# Minibinder design review: a bacterial lipocalin/cytosolic fatty-acid binding domain-containing protein

Target sequence: MKFQLLFIIFFSISIAAQTSPPSTVKSVDLKKYTGLWYEIAKIPNSFQDHCISGTTAEYSIKENGEISVLNSCIDEDGKTDKADGIARIVDKKTNAKLEVSFVSFLGWRPFWGDYWIIGLDENYQWAVIGHPEREYGWILSRVKHPDHETMNKIFEILKEQGYNPDDFEFTLHQD

Starting binder: MAKIVFAFMDDGEPGAYIFSDDGFYYESLADYVDGDEFDDDEIWEVIDRFLSERGWSYRNPKMKKTPIMTRVELEA

Predicted structure:
Amino acid sequence: MKFQLLFIIFFSISIAAQTSPPSTVKSVDLKKYTGLWYEIAKIPNSFQDHCISGTTAEYSIKENGEISVLNSCIDEDGKTDKADGIARIVDKKTNAKLEVSFVSFLGWRPFWGDYWIIGLDENYQWAVIGHPEREYGWILSRVKHPDHETMNKIFEILKEQGYNPDDFEFTLHQD
Amino acid sequence: MAKIVFAFMDDGEPGAYIFSDDGFYYESLADYVDGDEFDDDEIWEVIDRFLSERGWSYRNPKMKKTPIMTRVELEA
Repeated sequence: MKFQLLFIIFFSISIAAQTSPPSTVKSVDLKKYTGLWYEIAKIPNSFQDHCISGTTAEYSIKENGEISVLNSCIDEDGKTDKADGIARIVDKKTNAKLEVSFVSFLGWRPFWGDYWIIGLDENYQWAVIGHPEREYGWILSRVKHPDHETMNKIFEILKEQGYNPDDFEFTLHQD
Repeated sequence: MAKIVFAFMDDGEPGAYIFSDDGFYYESLADYVDGDEFDDDEIWEVIDRFLSERGWSYRNPKMKKTPIMTRVELEA
């Protein structure tokens, strides 16, 4: 009986050993964050499984302070697929915790996904996007093929933030 | 050990996407090809030359085709 109880406690302790959420960057200038971003890599997800190449995200600031989101990719047939969404700031102290919605029903947006900026280049040339539970992740860049030094830096950020880099897949881009 | 995806696209230069222990890397294959059409024999010739120049052997090759792209994934 005591041996069975110790076995149960051991499993519970193993489950409770999860790391804390990733940390966001301290501050984001959203005007500098706007424009076109190439997706360089992602953790695979069900809403992008039709995308085979050329994935981009484009951000612009609306007059009402919301952020307009236009995601685009190329499917297996070579057709461009686009998704329009809205982002809103959750933490105005940093502007680095946002949430994004792509679904609207009768003018209502019932579903919002976390969008945490957890790494950002000082010149806004690349960004690392995370999630509080690390269920999602993206690498964004202003260029399709960042140099090796840049990719090494991003790889270290992923590790420091508790991501497994092996969970990421490259996004293919036509030149 | 690295995972490599070779992409031969209809309207772009071919490339190698390399995931290794120390990060993600892209290598253009523009210098490995002559022209813009690739049959399977030419694709494998390019891949073999790319790997041989680096002294890399490979295993578990997988080729997948879509209407716009031929993709080859392997471990090197």

All structures and binding effects here were computed from a model's assessment of the predicted interface, not measured.

## The sheet facing target Phe170 and the C-terminal tail

Step 1 made I18F on the binder's second strand, where Ile18 only grazed target Phe170. The variant was predicted to bind more weakly. Phe18 gained no packing, while binder Tyr25 lost its hydrogen bond and packing with target Asn152, so the larger ring may have disturbed the sheet's fit.

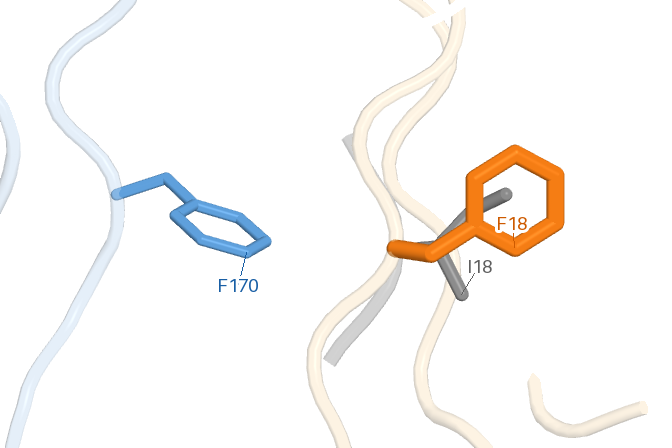
I18F beside target Phe170, with the old side chain gray, the new one orange and target residues blue. In every panel, a dashed line is a polar contact in that particular model; only those that persist from model to model count as bonds in the text.

Step 2 paired I18M with I68H, in a loop where Ile68 lay against target Ile52 and Gly78. Predicted binding was weaker than for the starting design, still the incumbent. Met18 stayed at the fringe, His68 kept only the Gly78 contact, and binder Tyr25 stopped packing against target Asn152. Either mutation could have been responsible.

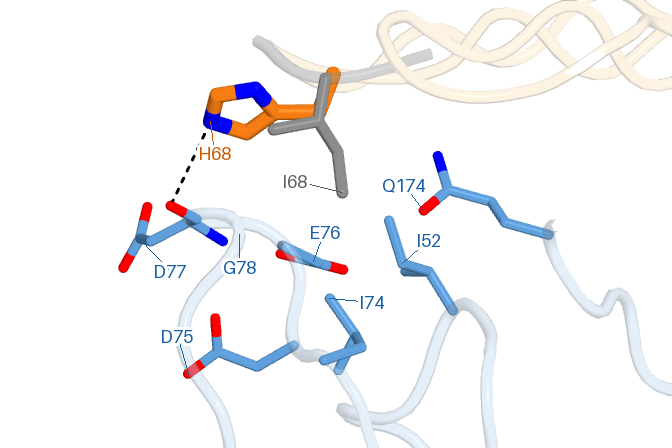
I68H near target Ile52 and Gly78.

Step 3 combined G12P and Y25F. Binder Gly12 had skimmed target Asp175, while Tyr25 rested against target His148 and Asn152 and hydrogen-bonded to the latter. The pair was predicted to bind much more weakly, and the binder could not be placed reliably. Removing the hydroxyl or stiffening the loop with proline might explain this.

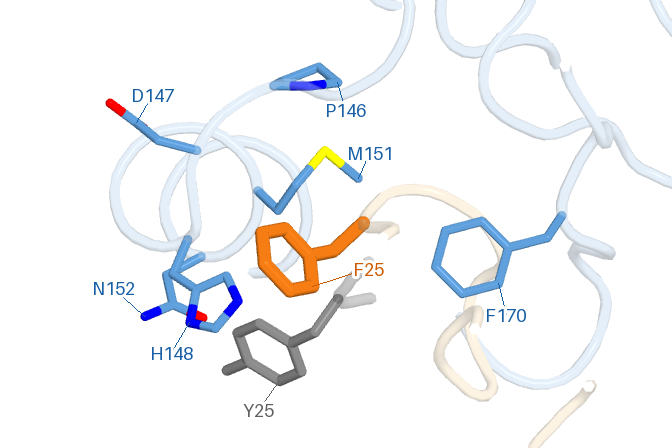
Y25F laid onto the earlier pose, near target His148, Met151 and Asn152.

Step 4 introduced M9Y and S52A. Met9, on the binder's first strand, had contacted target Leu172, His173 and Gln174; Ser52, in its helix, had no consistent partner. This design was predicted to bind more tightly and became the incumbent. Tyr9 touched only Gln174, Ala52 made no lasting contact, and some packing disappeared elsewhere. The contacts did not explain the gain, and neither mutation was tested alone.

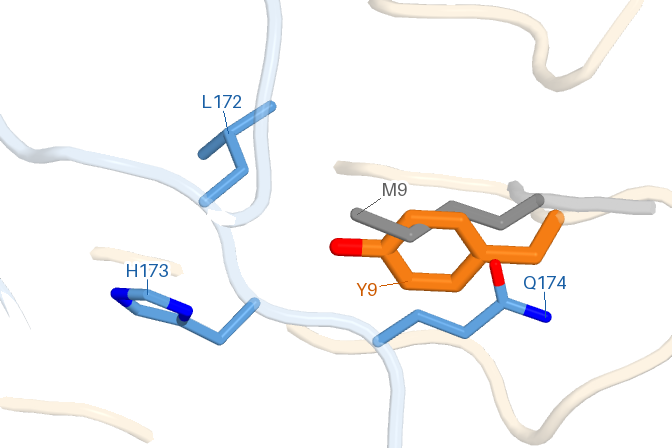
M9Y beside target Leu172, His173 and Gln174.

Step 5 made Y17F. Binder Tyr17 had nestled among target His145, Phe170 and Leu172 and hydrogen-bonded to the backbone of target His173. Much weaker binding was predicted, with no dependable placement of the binder. Because only the hydroxyl was removed, its bond probably helped anchor the sheet to the target's tail.

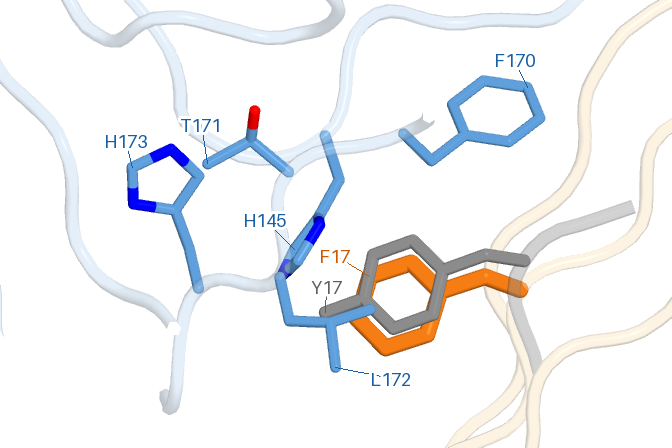
Y17F among target His145, Phe170, Leu172 and His173.

## The patches around target Phe155 and Ile52

Step 6 brought together F19A and M69F. Binder Phe19 had touched target Phe155, Pro165, Asp166 and Phe170, and Met69 had bridged target Ile52 and Leu172. The variant was predicted to bind more tightly and replaced the incumbent. Ala19 retained only Phe170, while Phe69 added target Ser53. Hydrogen bonds appeared from binder Tyr9 to the target's His173 backbone, and from the binder's Tyr26 backbone to target His148. Trimming position 19 may have let the sheet settle differently.

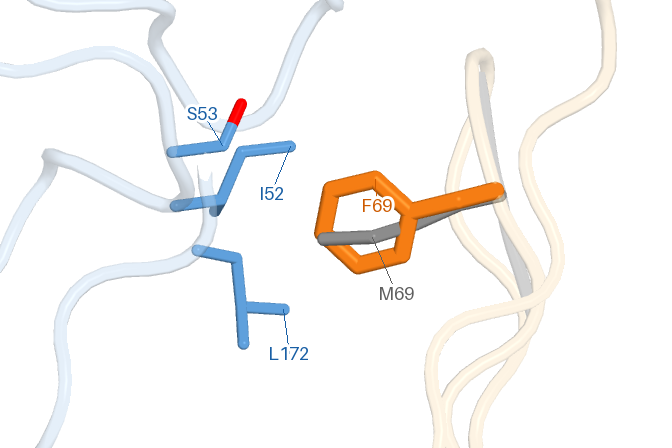
M69F with target Ile52, Ser53 and Leu172.

Step 7 made F69M, reverting the ring that lay against target Ile52, Ser53 and Leu172. Predicted binding tightened, and this became the incumbent. Met69 kept Ile52 and Leu172. Binder Phe24 gained packing with target Ala41 and Tyr25 with target Met151, although Tyr9 lost its new bond. Flexible methionine perhaps fitted better than a rigid ring. With F19A now the only difference from step 4, the net improvement belonged to alanine.

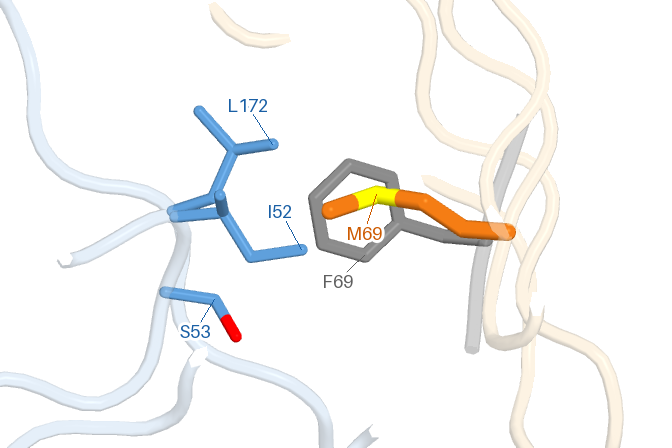
F69M with target Ile52, Ser53 and Leu172.

Step 8 tried Y26H and I68E. Binder Tyr26 had leaned on target His145 and hydrogen-bonded to target Asp175; Ile68 had met target Ile52 and Gly78. The result was predicted to bind far more weakly. His26 kept His145 but lost the bond, and Glu68 exchanged Ile52 for target Ile74. The missing bond, or a new negative charge near target Asp75, Glu76 and Asp77, could account for the drop.

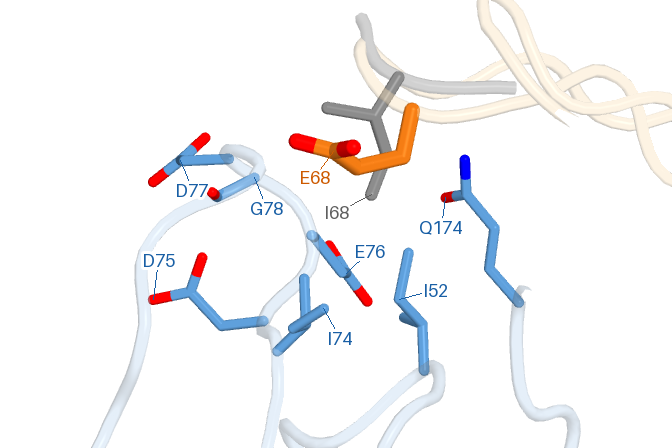
I68E beside target Ile52 and the stretch from Ile74 to Gly78.

Step 9 made E13A and A19L. Binder Glu13 had touched target Asp175 despite their like charges, and Ala19 by now scarcely reached target Phe170. Binding was predicted to be much weaker. Ala13 had no regular partner, Leu19 engaged target Phe155 and Phe170, and the binder's Asp11 backbone lost its bond to target Gln174. Renewed bulk at 19 may have displaced the sheet, consistent with F19A, though E13A could also have contributed.

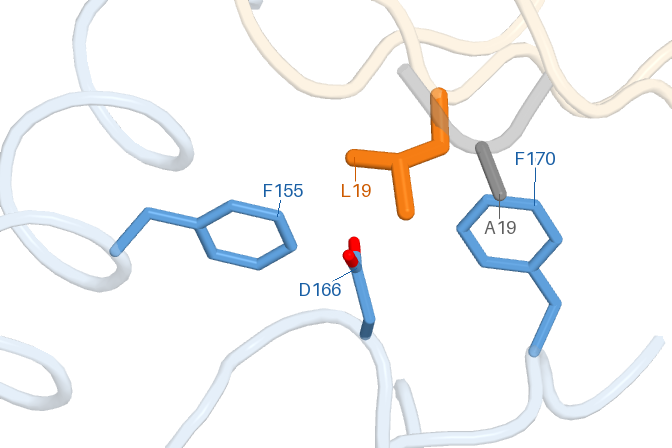
A19L facing target Phe155, Asp166 and Phe170.

Step 10 placed D22F in a binder loop where Asp22 brushed target Met151, Asn152 and Phe155. The mutant was predicted to bind more weakly. Phe22 only skirted Asn152 and Phe155, suggesting that the ring added hydrophobic surface without finding a place to bury it.

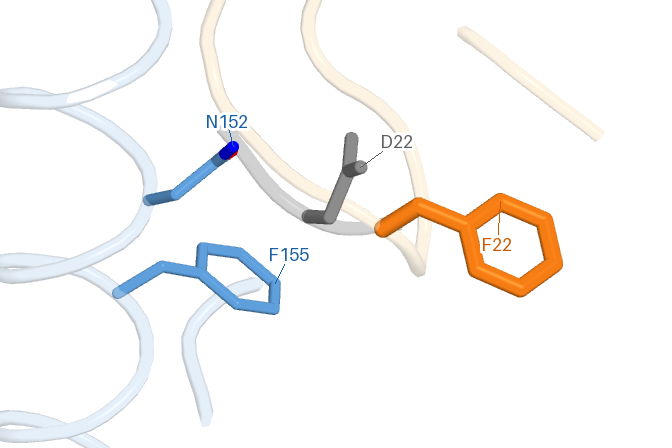
D22F near target Asn152 and Phe155.

## The target's tail and the helix bearing Asn152

Step 11 combined Y17F with S20L. Binder Tyr17 still contacted target Phe170 and Leu172 and bonded to the His173 backbone; Ser20 lay just within reach of target Phe155. The prediction was for weaker binding. This time Phe17 kept its packing but lacked the bond, while Leu20 remained marginal. That again pointed to the hydroxyl, although the penalty was smaller in this background than in step 5.

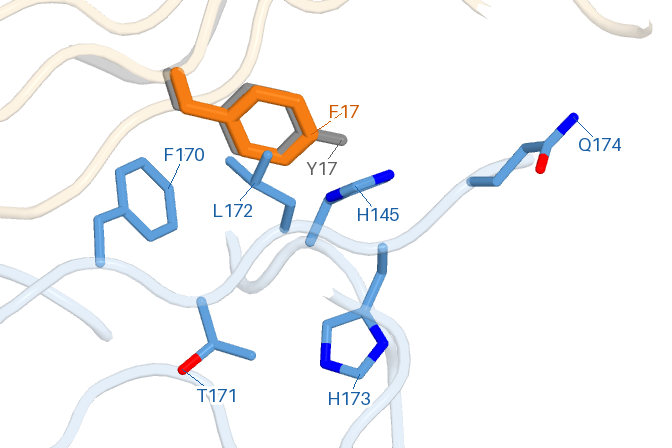
Y17F beside target Phe170, Leu172 and His173.

Step 12 introduced Y9N and I68N, replacing side chains that rested on target Gln174 and on target Ile52 and Gly78, respectively. The design was predicted to bind much more weakly. Asn9 still touched Gln174, and Asn68 traded its packing for a backbone hydrogen bond to that residue, while binder Asp11 lost its own. Two small polar residues probably covered the surface less well, but their effects could not be separated.

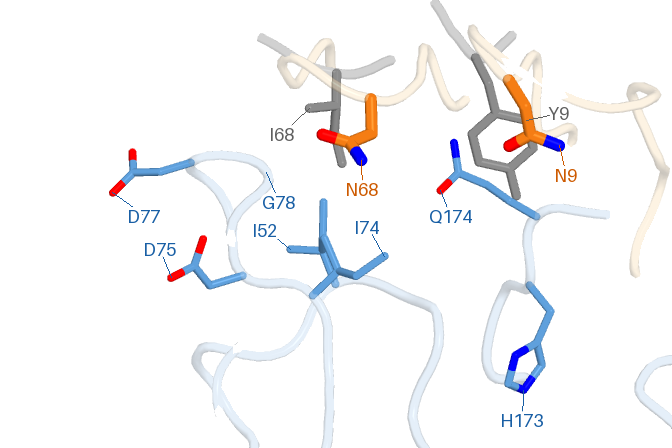
I68N and Y9N with target Ile52, Gly78, His173 and Gln174.

Step 13 made G23N on the binder's third strand, where glycine lightly touched target Met151 and Phe155. Far weaker binding was predicted. Asn23 hydrogen-bonded to target Asn152, while binder Tyr25 lost both its bond to that residue and its packing with Met151. The added side chain seemed to crowd the helix and take over a neighbor's partner.

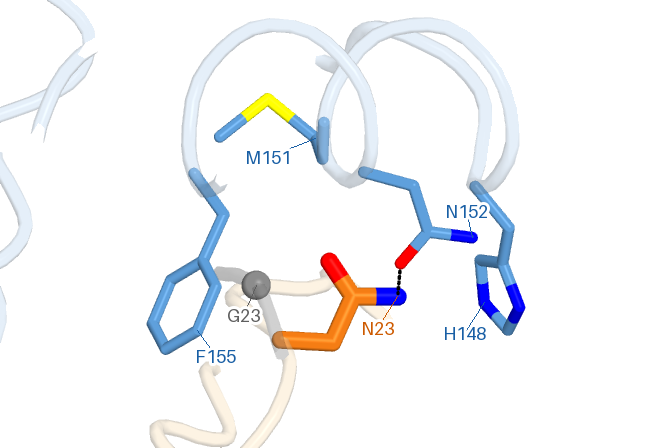
G23N against target His148, Met151, Asn152 and Phe155.

Step 14 applied Y17N and Y26H to the tyrosines bonded to the target's His173 backbone and Asp175, respectively. This variant was predicted to bind much more weakly, and no trustworthy arrangement of the complex emerged. Losing both bonding groups, along with the ring at 17, was a plausible cause.

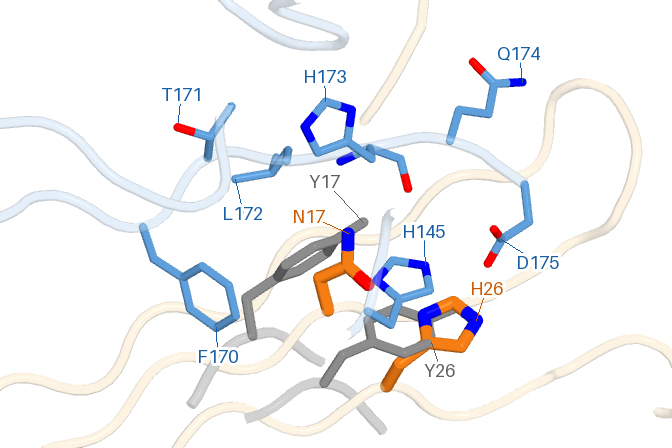
Y17N and Y26H laid onto the earlier pose, near target His145, Phe170, His173 and Asp175.

## The binder's C-terminal strand and adjoining loop

Step 15 made E73N and A76V at binder positions with no persistent target contact. Predicted binding was essentially unchanged, and the incumbent stayed. Binder Arg71 picked up target Leu172, but neither new residue engaged the target, which probably explained the tolerance.

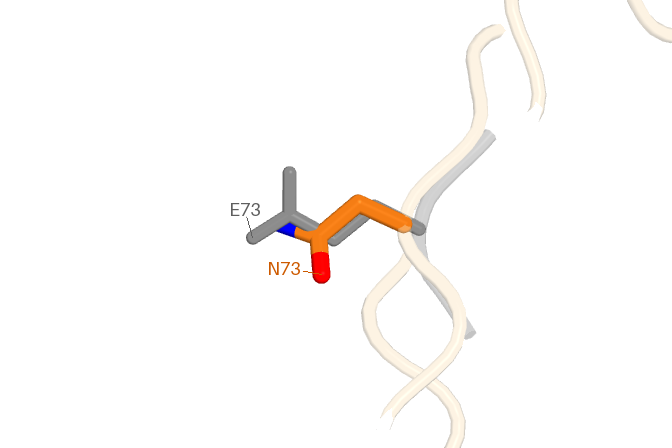
E73N, with no target residue close enough to be drawn.

Step 16 tried I68R, replacing the isoleucine that met target Ile52 and Gly78. It was predicted to bind about as tightly and was not adopted. Arg68 lay along target Ile74 and Gly78 and hydrogen-bonded to the Gly78 backbone. This position's Ile52 contact thus appeared replaceable, perhaps because a long, positive side chain suited the acidic stretch nearby.

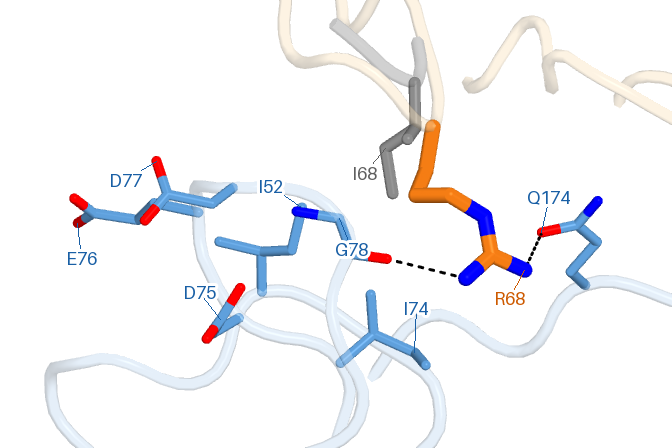
I68R near target Ile52, Ile74 and Gly78.

## The interface as a whole

The best design was the incumbent from step 7, carrying M9Y, F19A and S52A. It had a confidently modelled interface and was predicted to bind much more tightly than the start.

Final binder: MAKIVFAFYDDGEPGAYIASDDGFYYESLADYVDGDEFDDDEIWEVIDRFLAERGWSYRNPKMKKTPIMTRVELEA

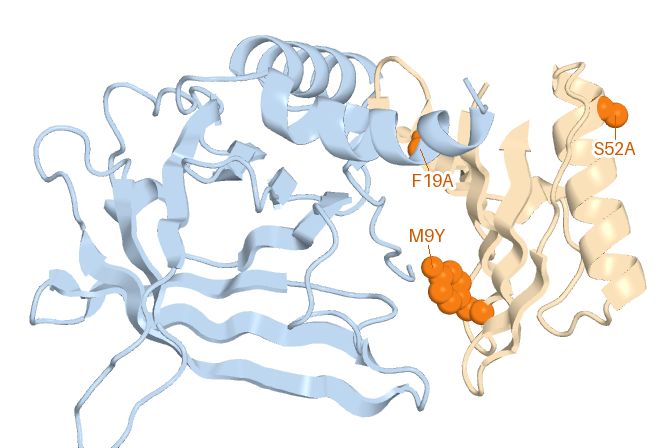
The final complex, with the target pale blue, the binder pale orange and side chains that differ from the start as orange spheres.

The predictions favored a sheet that combined hydrophobic packing with tyrosine hydrogen bonds. The clearest case was binder Tyr17, with its ring on target Phe170 and Leu172 and its bond to the His173 backbone. Binder Tyr25 and Tyr26, bonded to target Asn152 and Asp175, also looked worth keeping, though they were changed only in pairs. Binder Phe24, never mutated, covered target Ala41, Ile139, Met151, Phe155, Phe168 and Phe170.

Elsewhere on the binder, the predictions preferred small residues at 19 and 23, methionine over phenylalanine at 69, and isoleucine or arginine at 68; Tyr9 was supported only together with Ala52. They disfavored phenylalanine at the marginal positions 18 and 22, removal of the bonding hydroxyls and, less certainly, histidine, glutamate or asparagine at 68.